User: The target is a DUF4369 domain-containing protein from a Saprospiraceae bacterium, and the sequence may be one domain of it.
Target sequence: MRFLKKWSLFSCLLGLTFCKAVPFAPNQYEGDMLRFGKGGGITGSVTEFVLSDKGVLYRGEGMMDRTFTKVKSLPRGIFSQMVTNYQVLGLGELEINQPGDLYFFLEYQHEGKTQRLVWGDTRYDPPKNLQLFYKILVEQTKE
Starting binder, 83 residues: QMSLDEKSEKAVYTFNKGFSPDERKGGEKIFKKLVKALKEELKKSENEKNKEEREKLIKESEKAKSLQELQKLILKMVEVLNQ

The predicted pose of the binder on its target:
Amino acid sequence: MRFLKKWSLFSCLLGLTFCKAVPFAPNQYEGDMLRFGKGGGITGSVTEFVLSDKGVLYRGEGMMDRTFTKVKSLPRGIFSQMVTNYQVLGLGELEINQPGDLYFFLEYQHEGKTQRLVWGDTRYDPPKNLQLFYKILVEQTKE
Amino acid sequence: QMSLDEKSEKAVYTFNKGFSPDERKGGEKIFKKLVKALKEELKKSENEKNKEEREKLIKESEKAKSLQELQKLILKMVEVLNQ
Repeated sequence: MRFLKKWSLFSCLLGLTFCKAVPFAPNQYEGDMLRFGKGGGITGSVTEFVLSDKGVLYRGEGMMDRTFTKVKSLPRGIFSQMVTNYQVLGLGELEINQPGDLYFFLEYQHEGKTQRLVWGDTRYDPPKNLQLFYKILVEQTKE
Repeated sequence: QMSLDEKSEKAVYTFNKGFSPDERKGGEKIFKKLVKALKEELKKSENEKNKEEREKLIKESEKAKSLQELQKLILKMVEVLNQ
């Protein structure tokens, strides 16, 4: 009986550690999410964040096959609030694909459909509401 | 398909109904930050055609207190900023 109790405690600790380390796969995620970040420049690399409808923030870096790991959980309701702001600001009505050498992106997945906005061309002035929303999203990624 | 106003009101209702005071405070901070930043953009605008409306919205933004007032104000501020 003592060995079973010790083994059970070891299994619980292992399970907790393993759950925290599991990568997130946004391309396979069926829930709603906001994906955003930047790419290009000298490295050509992409820094991408995902805010899921569960209020979890993930980060991935690299080229096409980025591995995403949890950064933190945001306060409950922040995802719903960001989606509300996205809709109220009218971002869902935009069609923008104006990348530059350095580019920024914002992607919203809702009910299996995605909308992606890309900007960064220095000759293009993106709408002020898009710039503002992106800045506020990026602020959520800071500790 | 719901209009922008209907989507706004549904999201505010869902936000307020389903969350604790601390959770609502987090969301309210984001809204207040958004309104403050939109106010700054209205102040920077040099569009001569909507100067009076921009000044009116800036004044209204200083009075808004409720989440619903803030959201309705955001709709107007975005419309004017992108003219």
No measured affinities stand behind what follows; the structures and the binding outcomes are all computed predictions. The starting binder is the current lead. Would a mutant with S8→T, F31→W, L34→A and L75→R bind the target better or worse than it does?

Model: Worse than the current lead, by prediction. L34, on binder helix 2, packs against target N85, L89 and I136, while S8, F31 and L75 make only light contacts. The model gives no reliable placement for the mutant, so its new contacts can't be read. L34→A removes greasy surface and L75→R puts a charge near V88, which may both hurt, but the four swaps can't be separated. The lead is unchanged.

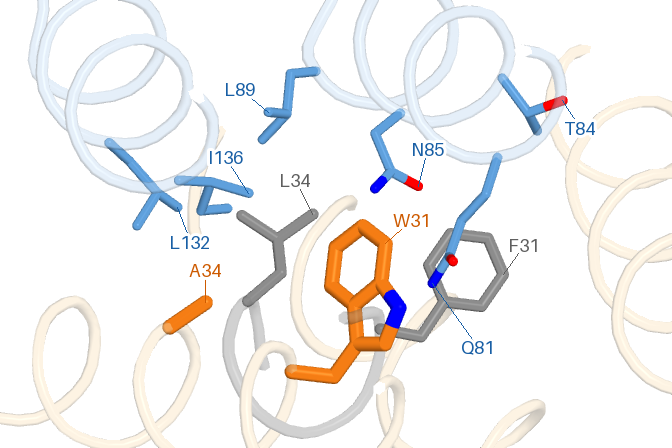
The binder's L34→A and F31→W, with old side chains gray, new ones orange and target residues Q81, T84, N85, L89, L132 and I136 blue. In every panel, a dashed line is a polar contact in that particular model; a bond that most other predictions lack is treated as absent in the text.

User: If we introduce N82→E alone, near the end of helix 4, should we expect the binder to improve?

Model: No, a decline is predicted. In the lead, N82 hydrogen-bonds to target N129. The mutant has no dependable modelled pose, so what E82 does is unknown. A plausible reason is that a neutral amide able to both donate and accept hydrogen bonds gives way to a charged acid that mainly accepts them. N82 stays in the lead.

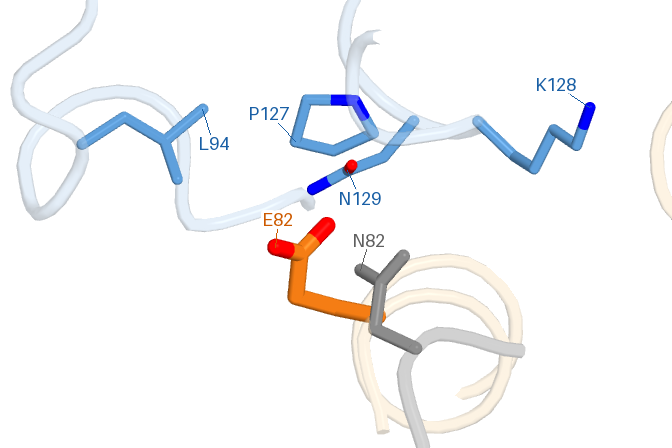
N82→E on the binder, laid onto the earlier design's pose, near target residues L94, P127, K128 and N129.

User: Now take Q1→S, A11→H, F31→N and N82→E together. Is this mutant a worse binder than the current lead?

Model: No, it is predicted to bind better. On helix 2, F31 only grazes target Q81, T84 and N85; N31 hydrogen-bonds to Q81 and N85 and packs on Q81. That suits a polar patch, and may be part of the gain. Elsewhere the picture is mixed: A11 packs on T84 but H11 has no steady contact, and E82 only brushes N129. Position 1 touches nothing steadily in either version.

The whole pose also shifts. Q71 gains a hydrogen bond to Q81, while E23 loses its salt bridge with R76. No single swap can take the credit, and N82→E was predicted to hurt alone. All four are carried forward in the new current lead.

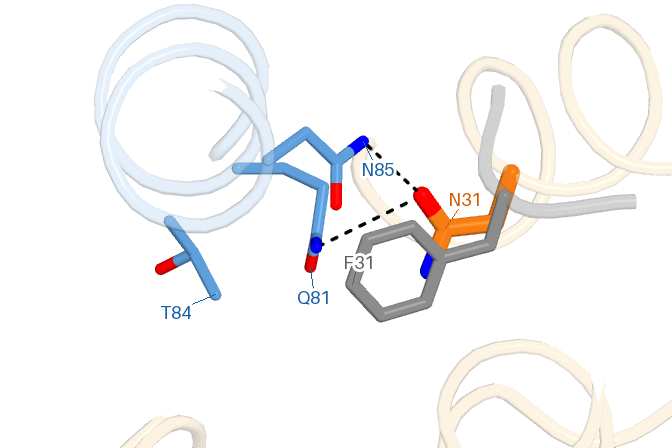
F31→N on binder helix 2, with target residues Q81, T84 and N85.

User: Is it true that L67→M, on helix 4, would leave binding to the target unaffected?

Model: No, predicted binding would drop. Yet L67 and M67 both make only a slight contact with target Q81, and both are hydrophobic. The contacts don't explain the result. L67 stays.

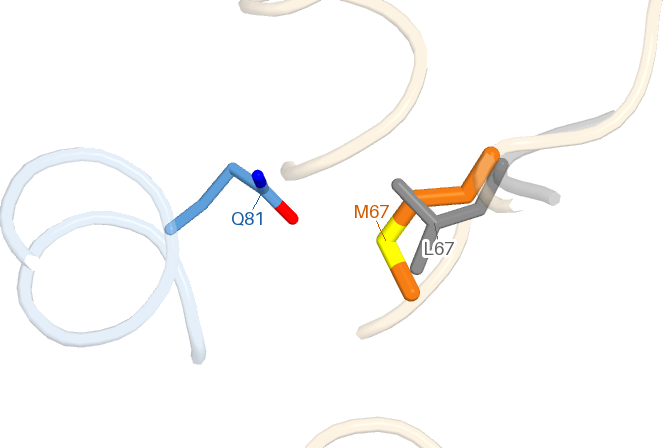
L67→M on binder helix 4, beside target residue Q81.

User: Would the E41→W mutant, changed on helix 2, bind better or worse than the current lead?

Model: Far worse, according to the prediction. E41 packs on target L132; W41 keeps that contact and adds K128. More contact therefore doesn't mean a better prediction here. One likely cost is the loss of a negative charge close to the positive K128. F15 and E23 also change their contacts, with E23 no longer packing on G77. The lead keeps E41.

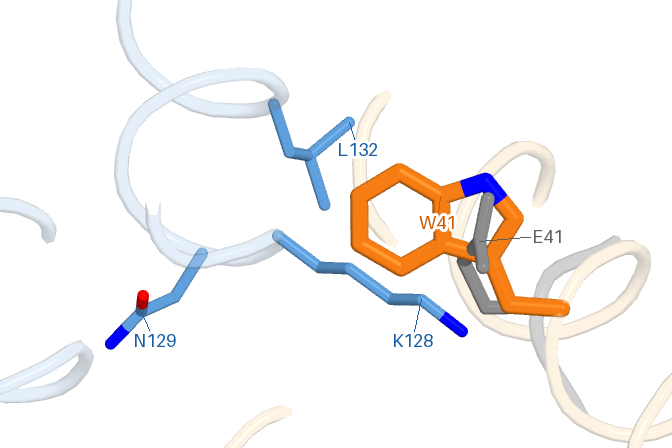
E41→W on binder helix 2, near target residues K128, N129 and L132.

User: If we introduce N31→Q, should we expect the binder to improve?

Model: Yes, improvement is predicted, and this swap is alone. Q31 keeps what N31 does: it packs on target Q81 and hydrogen-bonds to Q81 and N85. The same amide on a longer side chain may simply fit this polar patch better.

Nearby contacts rearrange too. H11 now packs on T84, F15 moves from T84 and Q87 to G77, and F19 gains R76. Q31 joins the current lead.

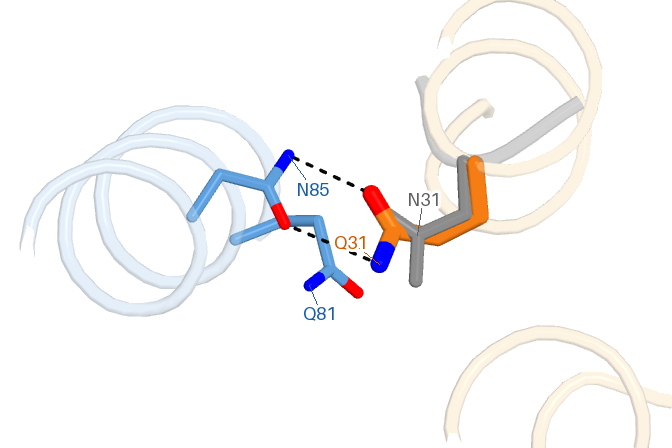
N31→Q on binder helix 2, facing target residues Q81 and N85.

User: Next, F15→W on helix 1 with G27→F at helix 2. Is this mutant a worse binder than the current lead?

Model: Yes, it is predicted to bind far worse. F15 packs on target G77, and G27 lightly touches I78 and Q81. No trustworthy pose emerges for the mutant. Both swaps add bulk, so crowding is a reasonable suspicion, but the pair can't be split. F15 and G27 remain.

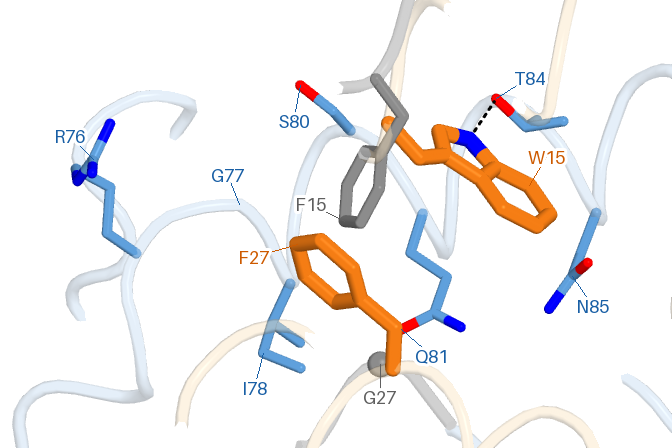
F15→W and G27→F on the binder, around target residues R76, G77, I78, S80, Q81, T84 and N85.

User: Is it true that K33→W, on helix 2, would leave binding unaffected?

Model: No, predicted binding would drop sharply. K33 forms a salt bridge with target E139. W33 packs on L132, K135 and I136 instead, so the charge pairing goes. The likely lesson is that added aromatic contact doesn't repay that loss. F19 also loses its packing on S80, and I30 its packing on M82. K33 stays in the lead.

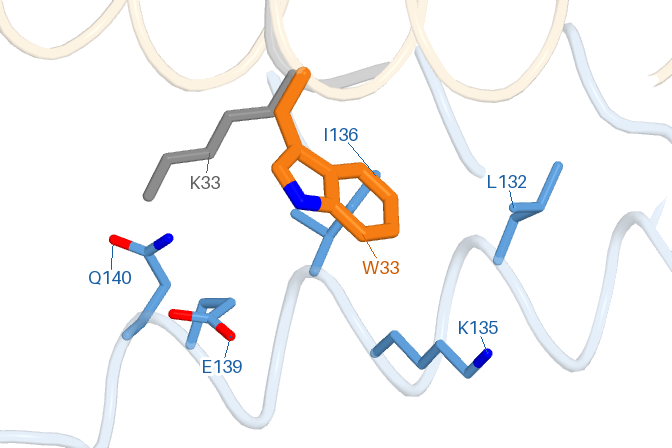
K33→W on binder helix 2, with target residues L132, K135, I136, E139 and Q140.

User: Would a mutant carrying K25→R, K33→P, Q71→M and E82→K bind better or worse than the current lead?

Model: Far worse, the prediction says. K33 holds the salt bridge with target E139; the other three positions touch the target only lightly. The mutant can't be placed with confidence. Proline is a poor fit inside a helix and carries no positive side chain, so K33→P is a natural suspect, though the four swaps aren't separated. None is kept.

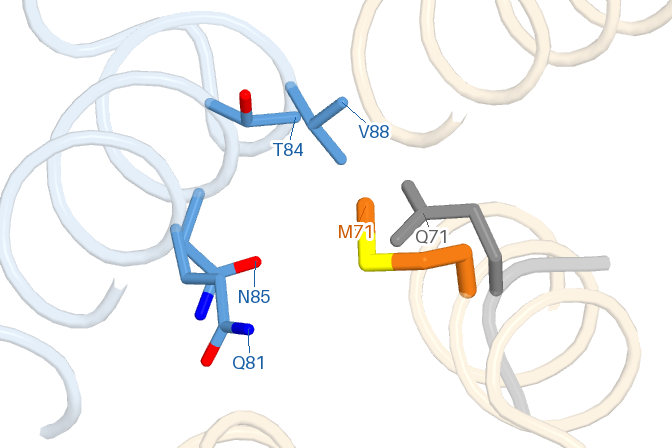
Q71→M on binder helix 4, near target residues Q81, T84, N85 and V88.

User: If we introduce Q31→H and L67→T, should we expect the binder to improve?

Model: No, a large decline is predicted. Q31 packs on target Q81 and hydrogen-bonds to N85, while L67 only skims Q81. The modelled pose is too uncertain to show what H31 or T67 does. Losing the amide at 31 may matter, but L67→T removes hydrophobic surface at the same time. The lead keeps Q31 and L67.

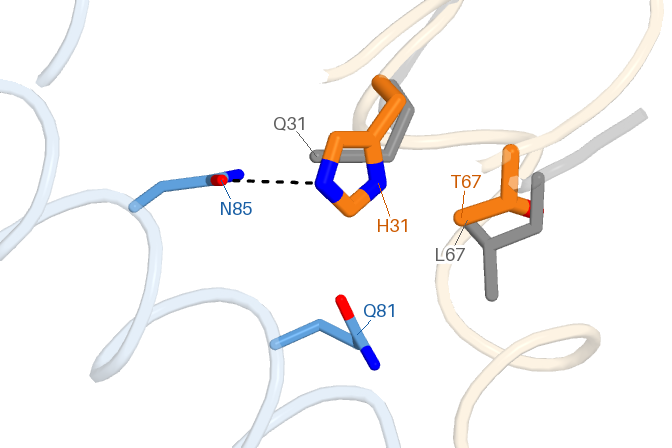
Q31→H and L67→T on the binder, near target residues Q81 and N85.

User: Is the mutant with G18→N, at the end of helix 1, and I74→L, on helix 4, a worse binder than the current lead?

Model: No, it is predicted to bind better. I74 only lightly meets target V88, whereas L74 packs on it, a sensible match between two hydrophobic side chains. Neither G18 nor N18 has a steady target contact.

There are gains elsewhere as well: H11 packs on Q81, I30 packs on I136, and Q71 hydrogen-bonds to Q81. The contacts point towards I74→L, but the pair isn't tested apart. Both N18 and L74 enter the current lead.

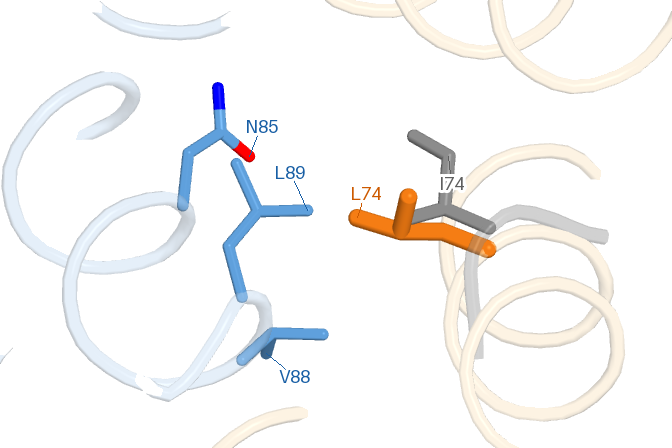
I74→L on binder helix 4, beside target residues N85, V88 and L89.

User: Is it true that H11→T with Q71→Y would leave binding unaffected?

Model: No, predicted binding would drop. H11 packs on target S80, Q81 and T84 and hydrogen-bonds to Q81 and T84; T11 keeps only the hydrogen bond to T84. Q71 hydrogen-bonds to Q81, while Y71 bonds to that residue's backbone and packs on T84.

The smaller threonine plausibly covers less of the target. I30 also stops packing on M82 and I136, so the blame can't be pinned on one swap. H11 and Q71 stay.

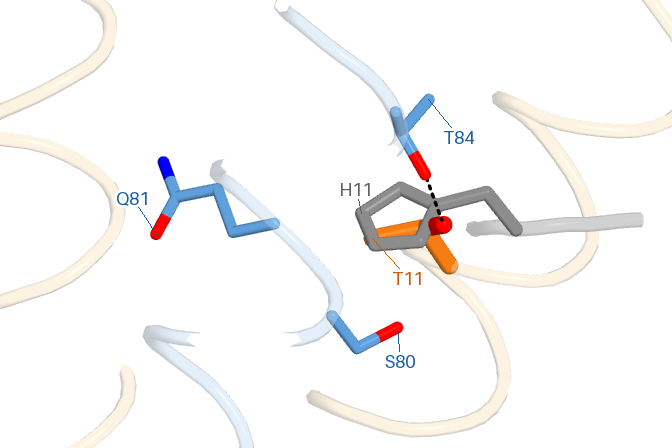
H11→T on binder helix 1, with target residues S80, Q81 and T84.

User: Would the mutant with F19→Y, in the loop after helix 1, and Q31→F bind better or worse than the current lead?

Model: Far worse, by prediction. F19 packs on target R76, G77 and S80, and Q31 both packs on Q81 and hydrogen-bonds to Q81 and N85. No reliable pose is available for the mutant. Phenylalanine can't make side-chain hydrogen bonds like glutamine's, which may count against Q31→F; the share due to F19→Y is unknown. Neither swap is kept.

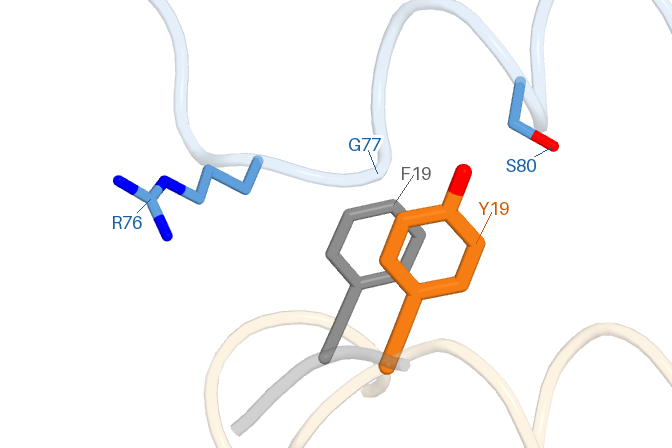
F19→Y in the binder's loop, near target residues R76, G77 and S80.

User: If we introduce Q31→N, L34→W, L38→A and Q71→H, should we expect the binder to improve?

Model: No, a large decline is predicted. N31 keeps the contacts of Q31. W34 still packs on target N85, L89 and I136, trading L132 for M82 and F133. L38 packs on L132, but A38 hardly reaches it, and H71 hydrogen-bonds to N85 instead of Q81.

Further off, K33 loses its salt bridge with E139, and F19 lets go of R76 and G77. Those losses fit the decline, but which swap causes them is unclear. The lead is unchanged.

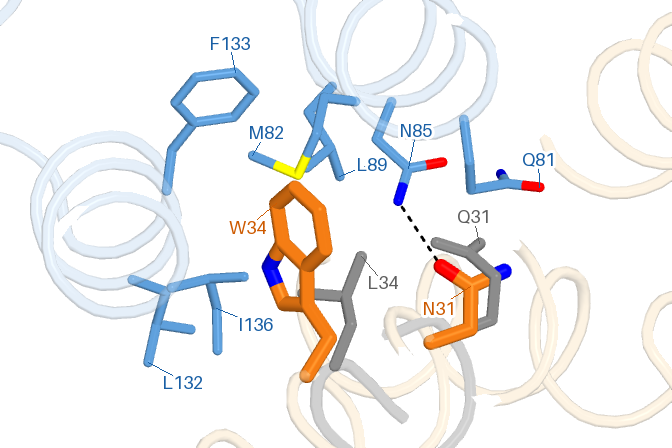
L34→W and Q31→N on binder helix 2, with target residues Q81, M82, N85, L89, L132, F133 and I136.

User: Take K7→F on helix 1 with L38→M on helix 2. Is this mutant a worse binder than the current lead?

Model: No, it is predicted to bind better. K7 only brushes target Q87, while F7 packs on T84 and Q87. M38 contacts L132 and N129 lightly, where L38 packs on L132. E23 also loses its salt bridge with R76.

The new aromatic surface at 7 is the clearest contact gain and may outweigh those losses, though the two swaps aren't separated. F7 and M38 both go into the current lead.

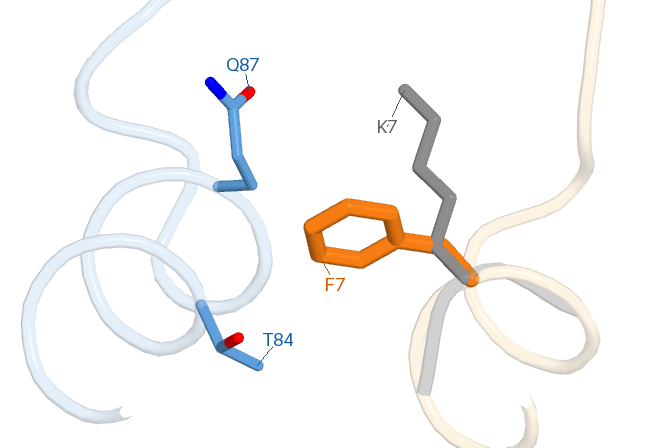
K7→F on binder helix 1, beside target residues T84 and Q87.

User: Is it true that H11→Q with K33→T would leave binding unaffected?

Model: No, predicted binding would drop. H11's packing on target S80, Q81 and T84 and its hydrogen bonds to Q81 and T84 shrink to light touches on T84 and V88. K33's salt bridge with E139 is replaced by T33 packing on I136. F7 also loses T84 and Q87.

Threonine has no charge to pair with E139, a likely part of the cost, but position 11 changes too. The lead keeps H11 and K33.

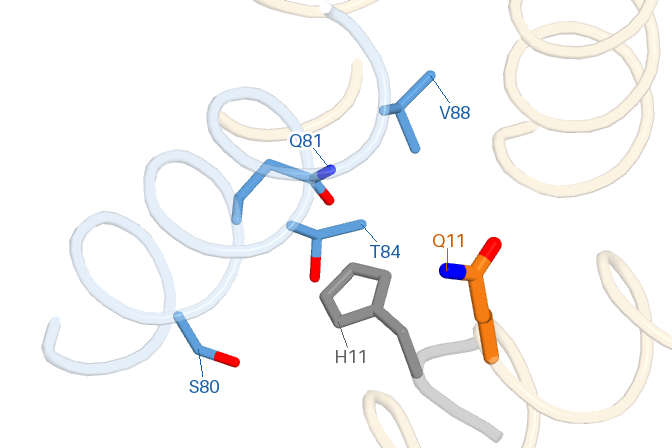
H11→Q on binder helix 1, near target residues S80, Q81, T84 and V88.

User: Would a mutant with F7→R, Q31→D, Q71→M and L75→M bind better or worse than the current lead?

Model: Far worse, the prediction says. F7 packs on target T84 and Q87, Q31 and Q71 both hydrogen-bond to Q81, with Q31 also reaching N85, and L75 packs on V88. The mutant's pose is unreliable. Replacing an aromatic ring and a neutral amide with charged groups may be costly, but four swaps at once leave the cause open. All four are dropped.

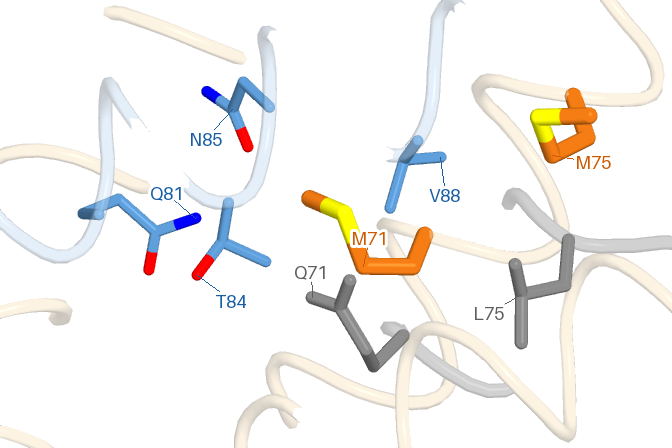
Q71→M and L75→M on binder helix 4, with target residues Q81, T84, N85 and V88.

User: If we introduce Q71→L alone, should we expect the binder to improve?

Model: No, a decline is predicted. Q71 hydrogen-bonds to target Q81; L71 can't do so through its side chain and packs on T84 instead. That lost polar contact is a likely reason.

The surroundings shift both ways. E23 regains a salt bridge with R76 and G27's backbone hydrogen-bonds to Q81, but F7 loses T84 and Q87, and H11 no longer packs on S80. Q71 stays.

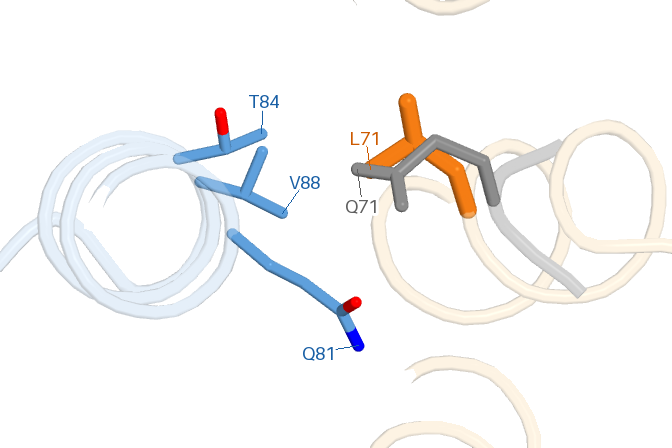
Q71→L on binder helix 4, near target residues Q81, T84 and V88.

User: Which design is best overall, and what does this target want from a binder?

Model: The best is the mutant that brought in K7→F and L38→M, on top of Q1→S, A11→H, G18→N, F31→Q, I74→L and N82→E. It is predicted to bind far better than the starting binder.
Final binder: SMSLDEFSEKHVYTFNKNFSPDERKGGEKIQKKLVKAMKEELKKSENEKNKEEREKLIKESEKAKSLQELQKLLLKMVEVLEQ

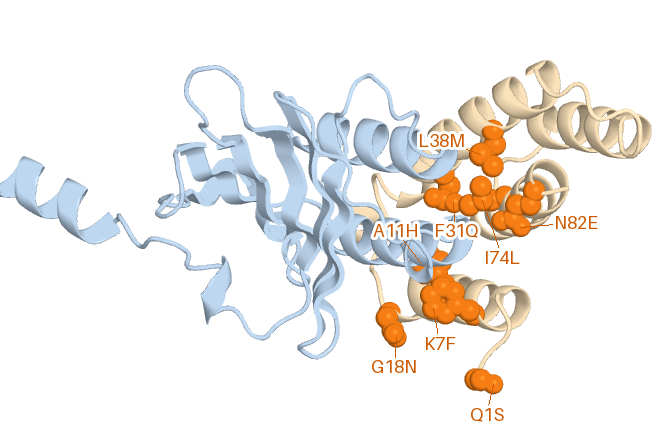
The whole final complex, target pale blue and binder pale orange, with the side chains that differ from the start as orange spheres.

The predictions favor matching each part of the target's surface in kind. Around target Q81 and N85, binder position 31 wants a neutral amide, and glutamine is predicted to beat asparagine. Position 71 also favors glutamine: leucine alone is predicted to be worse. Histidine suits position 11, next to S80, Q81 and T84, though its replacements were only tried alongside other swaps.

At the charged edge, keep K33 facing E139 and E41 near K128. Tryptophan at either position adds contacts yet is predicted to be far worse.

Greasy side chains fit elsewhere: F7 over T84 and Q87, F15 and F19 around G77, L34 against L89 and I136, and L74 and L75 on V88. Most of these rest on contacts and combined swaps, so the exact preference is less certain. Be wary of extra bulk at 15 and 27, and of trimming L34.

Position 82 stays open: N82→E is predicted to hurt alone, yet E82 sits in the best design. L67 is worth keeping, although its contacts don't show why.